Student: The target is the ribosomal processing cysteine protease Prp: MIKVNIYRNKNNNIYGFKLSGHAGFAEEGSDIVCSAVTVLVFNTINCIEEFTDEPFECDLDEKKGGFIDYSLPDVKEGGYNKDADILIRAMVRGLMDIQLEYSSYISINDEEVH

The starting design is a 73-residue minibinder: RPPAAEREGHRAERLAWGKRHRGGVSARDVREALAMVGRLLEKVLADSSDDDDRALLEAAIETNAENTRDFFA

Predicted structure:
């Protein structure tokens, strides 16, 4: 199961996300979900870097079954970037669409934490 | 924002990581994943009324198409 945690600042703006649970991606049916989620997330990260000046931190860890930890530190502290926000919100919409079709393969937790 | 060469380096690094962790996929699975991902920003663009947001989303659709082709190559 892929686990997604969405992090929001005090103004309810998304400042980051964590993707984990890549163990078992080779299982039948999970390869489609893993592939769609991975490309969706990297497309979003690439677009934020390419089309915005928003500072970001991205950590990719191979040792724990696939791990992505992405954050916008200025947004975490209460900032706002409209372009990064629309791209990340689009990503979350896409993850929810995947979850609706593949509910046993992806879990999304959208927390309102600073 | 980082210089263009550095951004391309980050893109290549993320691409390599993603290919290592996606697992094996059939040609049918590739087509299904492309359809699932490719429709997302078109839906967001259709719901968007702000000209600057639409311009951003149009550029992102083109960038996403290229990145998606490279991911499944």
């Amino acid at each position: 199961m892929i686990k997604v945690n969405i992090y929001r600042n005090k103004n309810n703006n998304i400042y980051g996300f964590k993707l984990s649970g890549h163990a078992g991606f080779a299982e039948e049916g999970s390869d489609i979900v893993c592939s769609a989620v991975t490309v969706l997330v990297f497309n979003t990260i690439n677009c934020i870097e390419e089309f915005t000046d928003e500072p970001f931190e991205c950590d990719l860890d191979e040792k724990k079954g696939g791990f992505i930890d992405y954050s916008l530190p200025d947004v975490k502290e209460g900032g706002y970037n409209k372009d990064a926000d629309i791209l990340i919100r689009a990503m979350v919409r896409g993850l929810m669409d995947i979850q609706l079709e593949y509910s046993s393969y992806i879990s999304i937790n959208d927390e309102e934490v600073h | 924002r980082p210089p263009a060469a550095e951004r391309e380096g980050h893109r290549a690094e993320r691409l390599a990581w993603g290919k290592r962790h996606r697992g094996g996929v059939s040609a049918r699975d590739v087509r299904e994943a492309l359809a699932m991902v490719g429709r997302l920003l078109e839906k967001v663009l259709a719901d968007s009324s702000d000209d600057d947001d639409r311009a951003l989303l149009e550029a992102a659709i083109e960038t996403n198409a290229e990145n998606t082709r490279d991911f499944f190559a």

How does it sit?

Tutor: On three helices. The first lies along target F42, N46 and E49, the second covers target A36, V39 and R93, and the third reaches target N43, F51 and I86. All structures and effects here come from modelling, without experimental testing. Each round is compared with the parent sequence, the best so far, and only mutations from an improved round carry forward.

Student: Round 1 is R1V. Binder R1 hydrogen-bonds to the backbone of target E50. What happens?

Tutor: Predicted binding is reduced. Valine makes a backbone hydrogen bond with target D53, and binder R7 loses its salt bridge to target E50. This acidic patch may prefer arginine at the binder's tip.

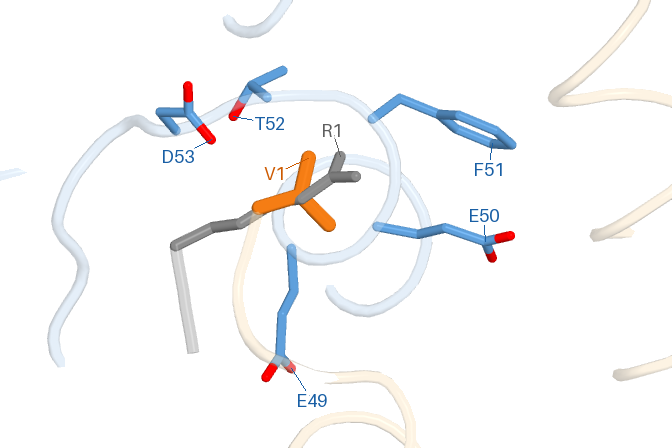
R1V is shown near target E50 and D53, with the old side chain gray, the new one orange and target residues blue. Each close-up shows one of several predicted models, with close polar atoms joined by dashes; only those that persist from model to model count as bonds in the text.

Student: Round 2 pairs P2A with W17F. The proline grazes target E49, and the tryptophan lies against target F42, L60, E62, G66 and I68.

Tutor: Predicted binding is essentially unchanged. Alanine has no steady partner, while phenylalanine trades target I68 for D61. The smaller ring seems to cover enough of this patch.

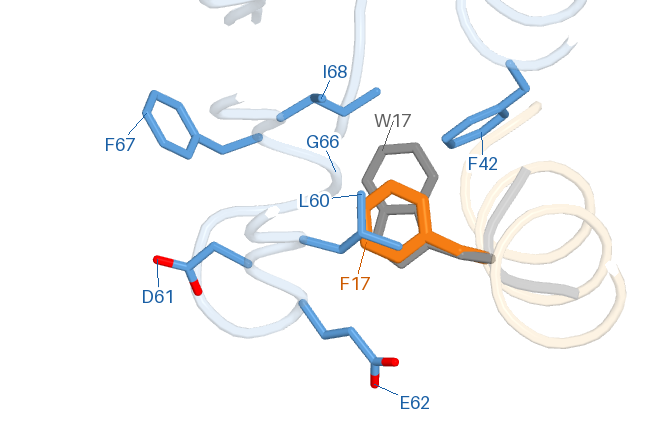
W17F is shown with target F42, L60 and I68.

Student: Round 3 combines R7L and F71Y. The arginine contacts target E49 and E50, and the phenylalanine meets target S35, T38 and V39.

Tutor: The predicted effect is neutral. Leucine keeps only target E49, and tyrosine has no lasting contact, so the lost interactions appear dispensable.

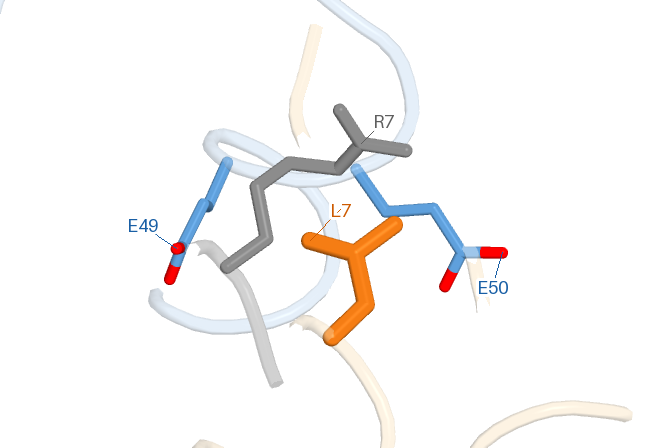
R7L is shown beside target E49 and E50.

Student: What about L57E in round 4? This third-helix leucine rests on target I86.

Tutor: It is predicted to impair binding. Glutamate still touches target I86, but probably pays a price for holding a charge against a hydrophobic side chain.

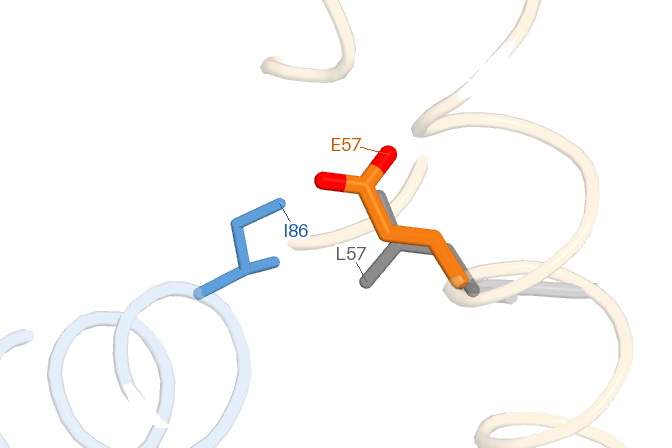
L57E is shown beside target I86.

Student: Round 5 brings R22F and K43W. The arginine skims target D31 and S35, and the lysine forms a salt bridge with target D97.

Tutor: The predicted effect is negative. Phenylalanine settles against target S35, T38 and V39, while tryptophan hardly reaches target R93 and D97. Losing the salt bridge may be the cost, though neither mutation is isolated.

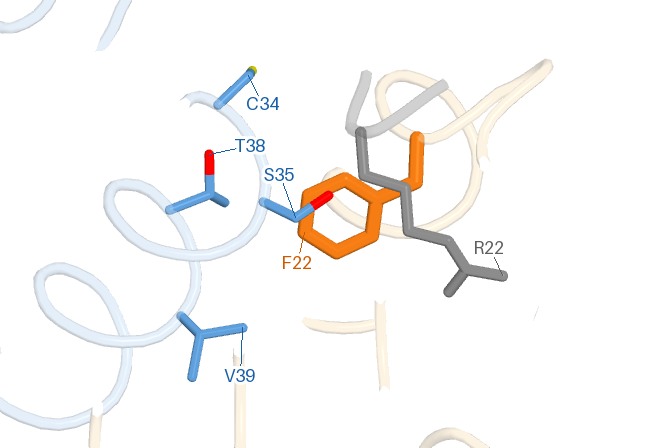
R22F is shown with target S35, T38 and V39.

Student: Round 6 repeats W17F, at the target L60 patch, alongside H10R. The histidine hydrogen-bonds to target E49.

Tutor: The pair is expected to reduce affinity. Phenylalanine sits as before. Arginine pairs with target E49 and touches target F56, while binder R11 takes over target E50 from binder R7. Since round 2 tolerates W17F, H10R is the likelier cause, perhaps by rearranging neighbouring charges.

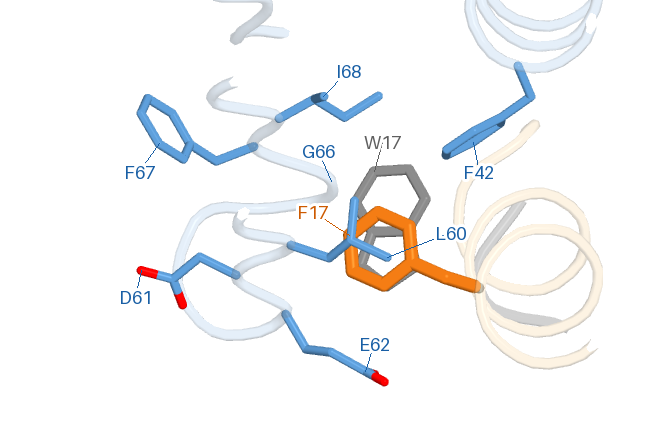
W17F is shown among target F42, L60 and E62.

Student: Round 7 is L56H. The leucine contacts target F51, D83 and L87.

Tutor: Predicted binding is reduced. Histidine exchanges target F51 for I86, and its polar ring probably suits this largely hydrophobic patch less well.

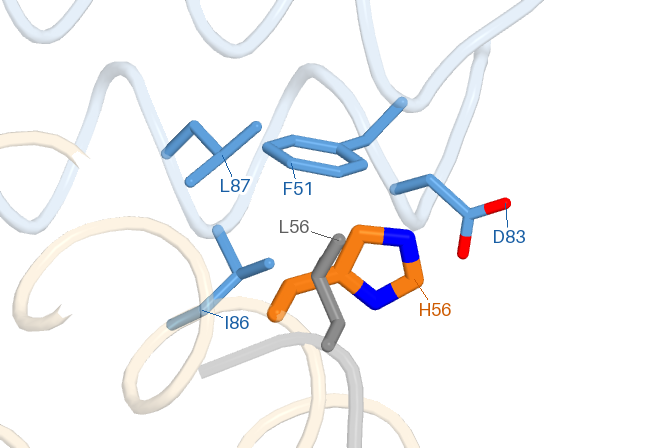
L56H is shown with target F51, D83, I86 and L87.

Student: And R14Y in round 8? The arginine touches target F42 and I45, hydrogen-bonds to target N46 and pairs with target E49.

Tutor: Little change in affinity is expected. Of those partners tyrosine retains only F42, suggesting that the arginine's polar network adds little overall.

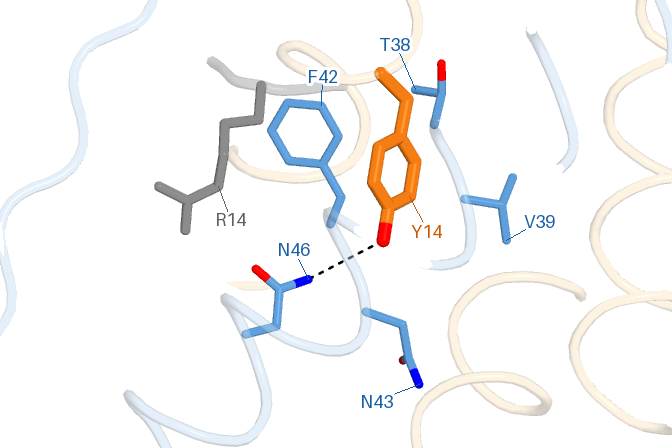
R14Y is shown near target F42 and N46, with the old binder overlaid on the new pose.

Student: Round 9 is G18L. This first-helix glycine scarcely reaches target T38 and F42.

Tutor: Predicted binding is improved, and G18L enters the parent sequence. Leucine meets target F25 and T38, likely filling space that glycine leaves empty. It may also steady the helix.

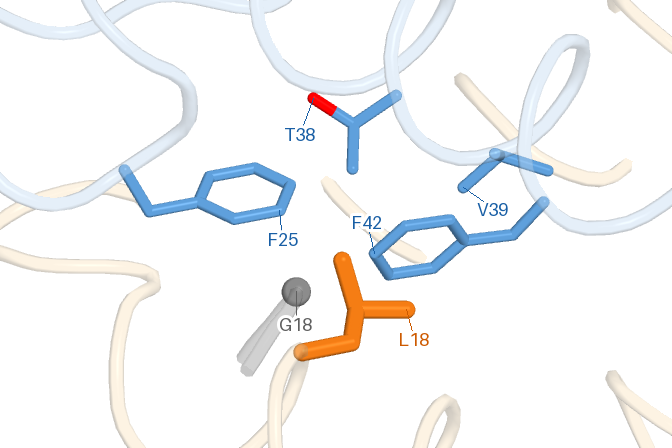
G18L is shown with target F25, T38 and F42.

Student: Round 10 joins V25Q and A59Y. The loop valine touches target F25 and D31, and the alanine touches target F51.

Tutor: Together they are predicted to impair binding. Glutamine hydrogen-bonds to target S35, and tyrosine stays on target F51. Either lost nonpolar contact in the loop or crowding by tyrosine could be responsible.

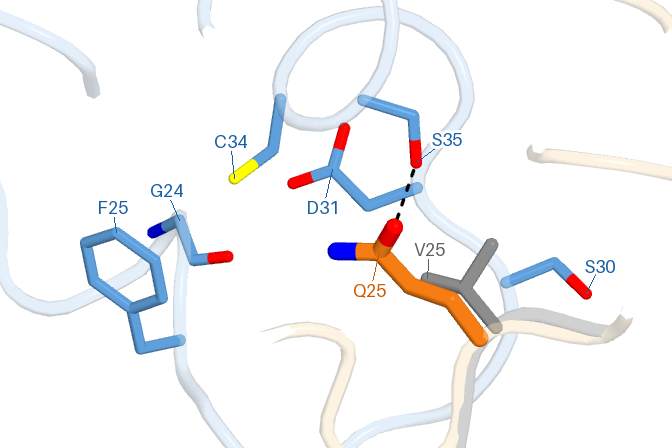
V25Q is shown near target F25, D31 and S35.

Student: Round 11 changes that valine alone, with V25Y.

Tutor: The predicted effect is about neutral. Tyrosine contacts target C34 and S35 in place of F25 and D31, apparently an even exchange.

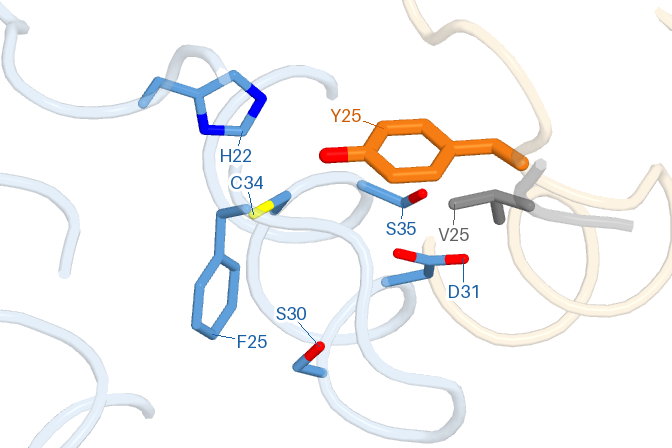
V25Y is shown near target F25, C34 and S35.

Student: Round 12 is L40S. This second-helix leucine lies over target G94, D97 and I98.

Tutor: It is expected to reduce affinity. Serine hydrogen-bonds to target D97, which probably cannot make up for the surface leucine buries.

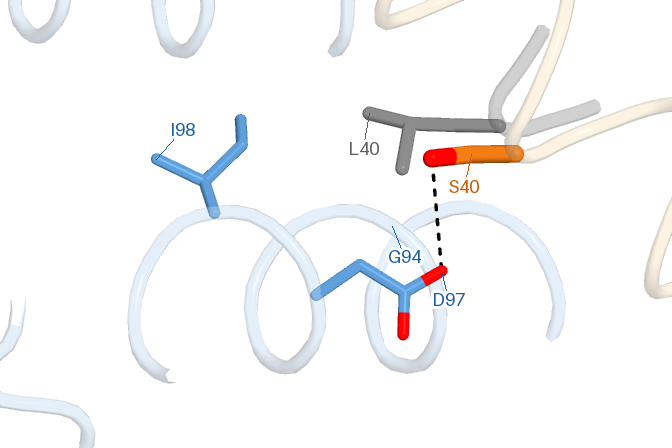
L40S is shown with target G94, D97 and I98.

Student: Round 13 combines R14N and R22L. Binder R14 contacts target F42, I45, N46 and E49, and binder R22 now touches target F25.

Tutor: Predicted binding is greatly improved, and both join the parent sequence. Asparagine keeps target F42 and the hydrogen bond to target N46, while leucine nestles against target S35 and T38. Shorter, uncharged side chains may seat the first helix better, but the credit cannot be divided.

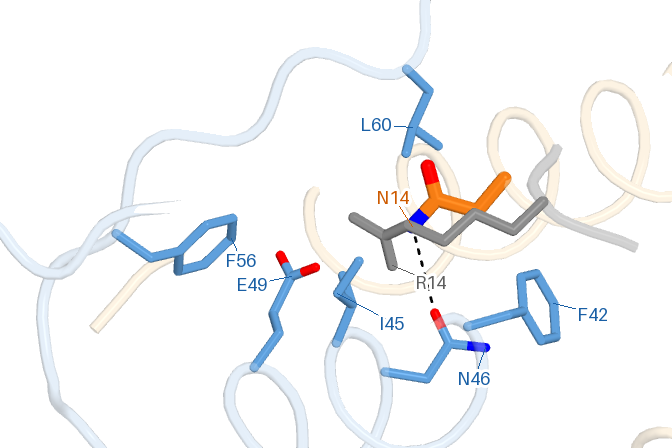
R14N is shown with target F42, N46 and E49.

Student: Round 14 has H10N and D53E. The histidine hydrogen-bonds to target E49, and the aspartate pairs with target K82 and touches target I86.

Tutor: Predicted binding is about unchanged. The contacts with target E49 and I86 survive, while target K82 loses its salt bridges to binder positions 50 and 53. Those bridges seem to matter little.

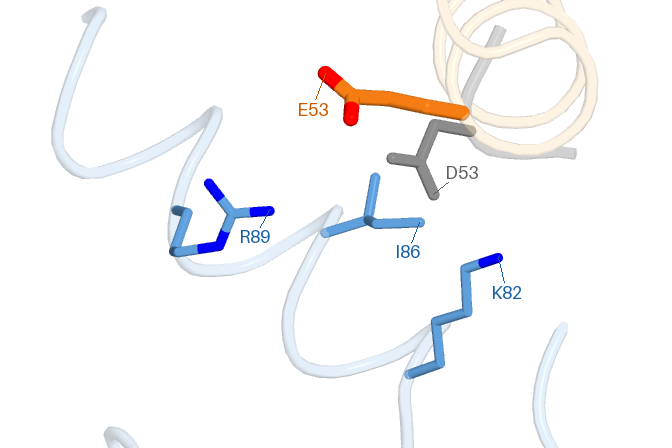
D53E is shown near target K82 and I86.

Student: What does V37L do in round 15? The valine sits against target A36, V39 and L40.

Tutor: The predicted effect is strongly negative. Leucine trades target A36 for N43, and contacts drop away on all three binder helices. A longer side chain in this snug site plausibly pushes the binder out of place.

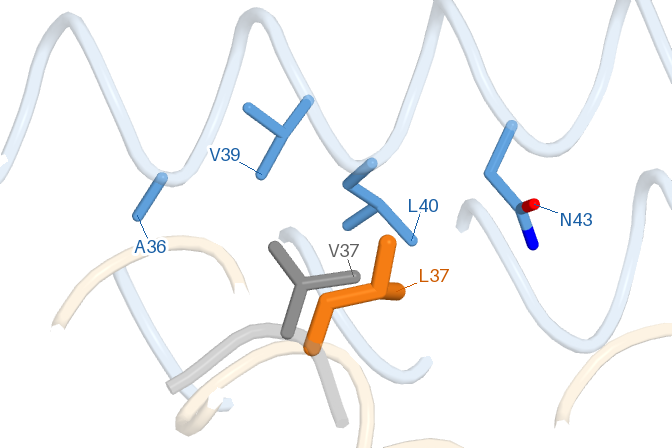
V37L is shown among target A36, V39, L40 and N43.

Student: Round 16 pairs D29G with D53A. Binder D29 touches target I32 near the like-charged target D31, and binder D53 meets target K82 and I86.

Tutor: Expected affinity stays much the same. Glycine only brushes target I32, and alanine keeps target I86. Binder D52 picks up target K82, which may compensate for the lost bridge.

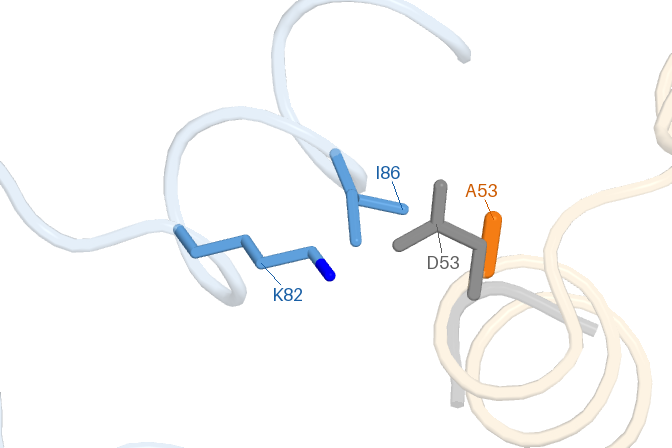
D53A is shown beside target K82 and I86.

Student: Round 17 is D47T. The aspartate forms a salt bridge with target R93.

Tutor: Predicted binding is effectively unchanged. Threonine hydrogen-bonds to the same arginine, apparently an adequate substitute.

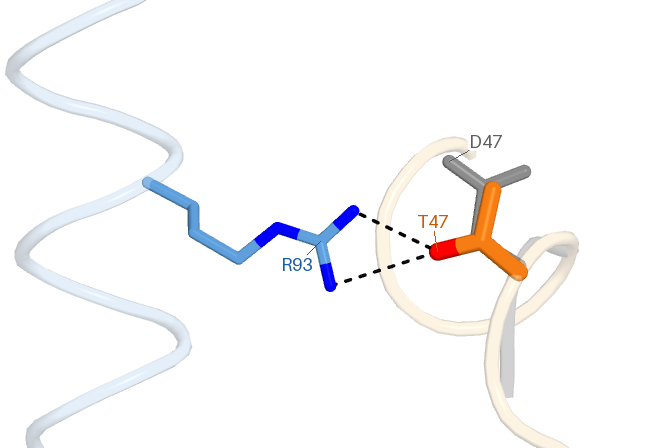
D47T is shown beside target R93.

Student: Round 18 combines N14T and A33I. The asparagine contacts target F42 and N46, and the alanine lies against target S35 and A36.

Tutor: They are predicted to impair binding severely. Threonine lacks the hydrogen bond to target N46, isoleucine extends to target V39, and binder W17 and H21 leave target F67. The missing bond, the added bulk or both could explain it.

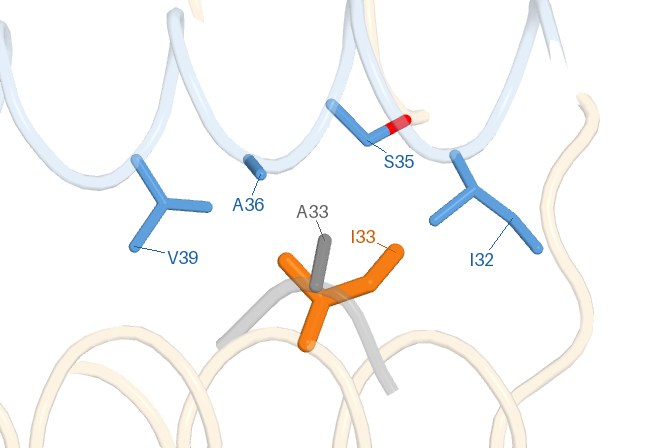
A33I is shown with target S35, A36 and V39.

Student: Round 19 is L34F. The leucine touches target V39.

Tutor: The predicted effect is neutral. Phenylalanine keeps that contact, so there seems to be room for a ring but no benefit from it.

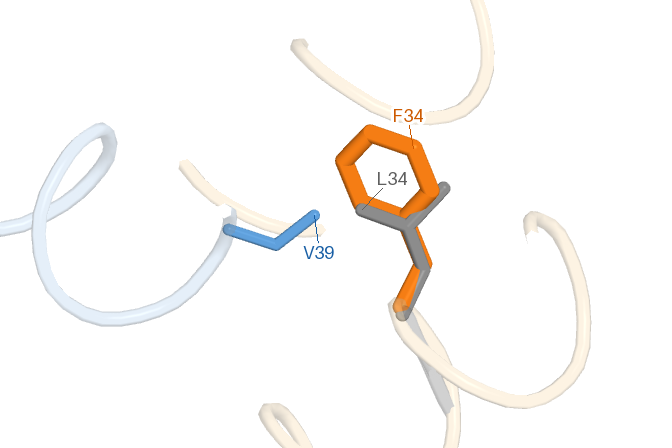
L34F is shown beside target V39.

Student: Which design comes out best?

Tutor: The one carrying R14N, G18L and R22L, with a confidently modelled interface and predicted binding greatly improved over the start: RPPAAEREGHRAENLAWLKRHLGGVSARDVREALAMVGRLLEKVLADSSDDDDRALLEAAIETNAENTRDFFA

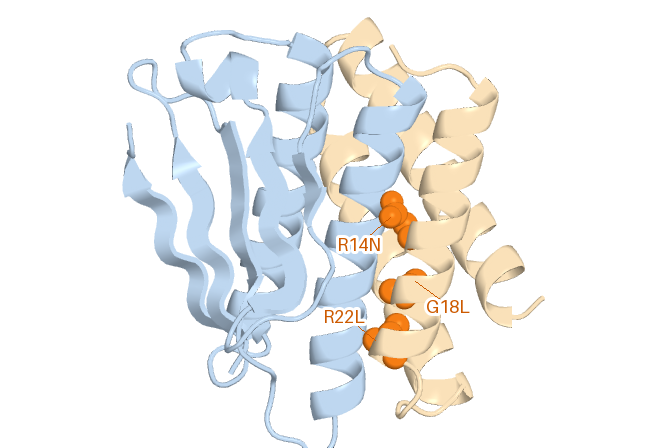
The final complex is shown with the target pale blue, the binder pale orange and the side chains from R14N, G18L and R22L as orange spheres.

Student: So what does this target want from a binder?

Tutor: On the binder's first helix, the predictions favor leucine at 18, plus asparagine at 14 together with leucine at 22, facing target S35, T38, F42 and N46. They also favor a compact valine at binder position 37 and hydrophobic leucines at 40, 56 and 57, against the target patches around I98, F51 and I86. Binder R1 is worth keeping, as are A33 and K43 on the weaker evidence of paired mutations.

Salt bridges from binder positions 7, 47 and 53 look replaceable. What the predictions most clearly disfavor is extra length at binder position 37, and polar or charged side chains at 40, 56 and 57.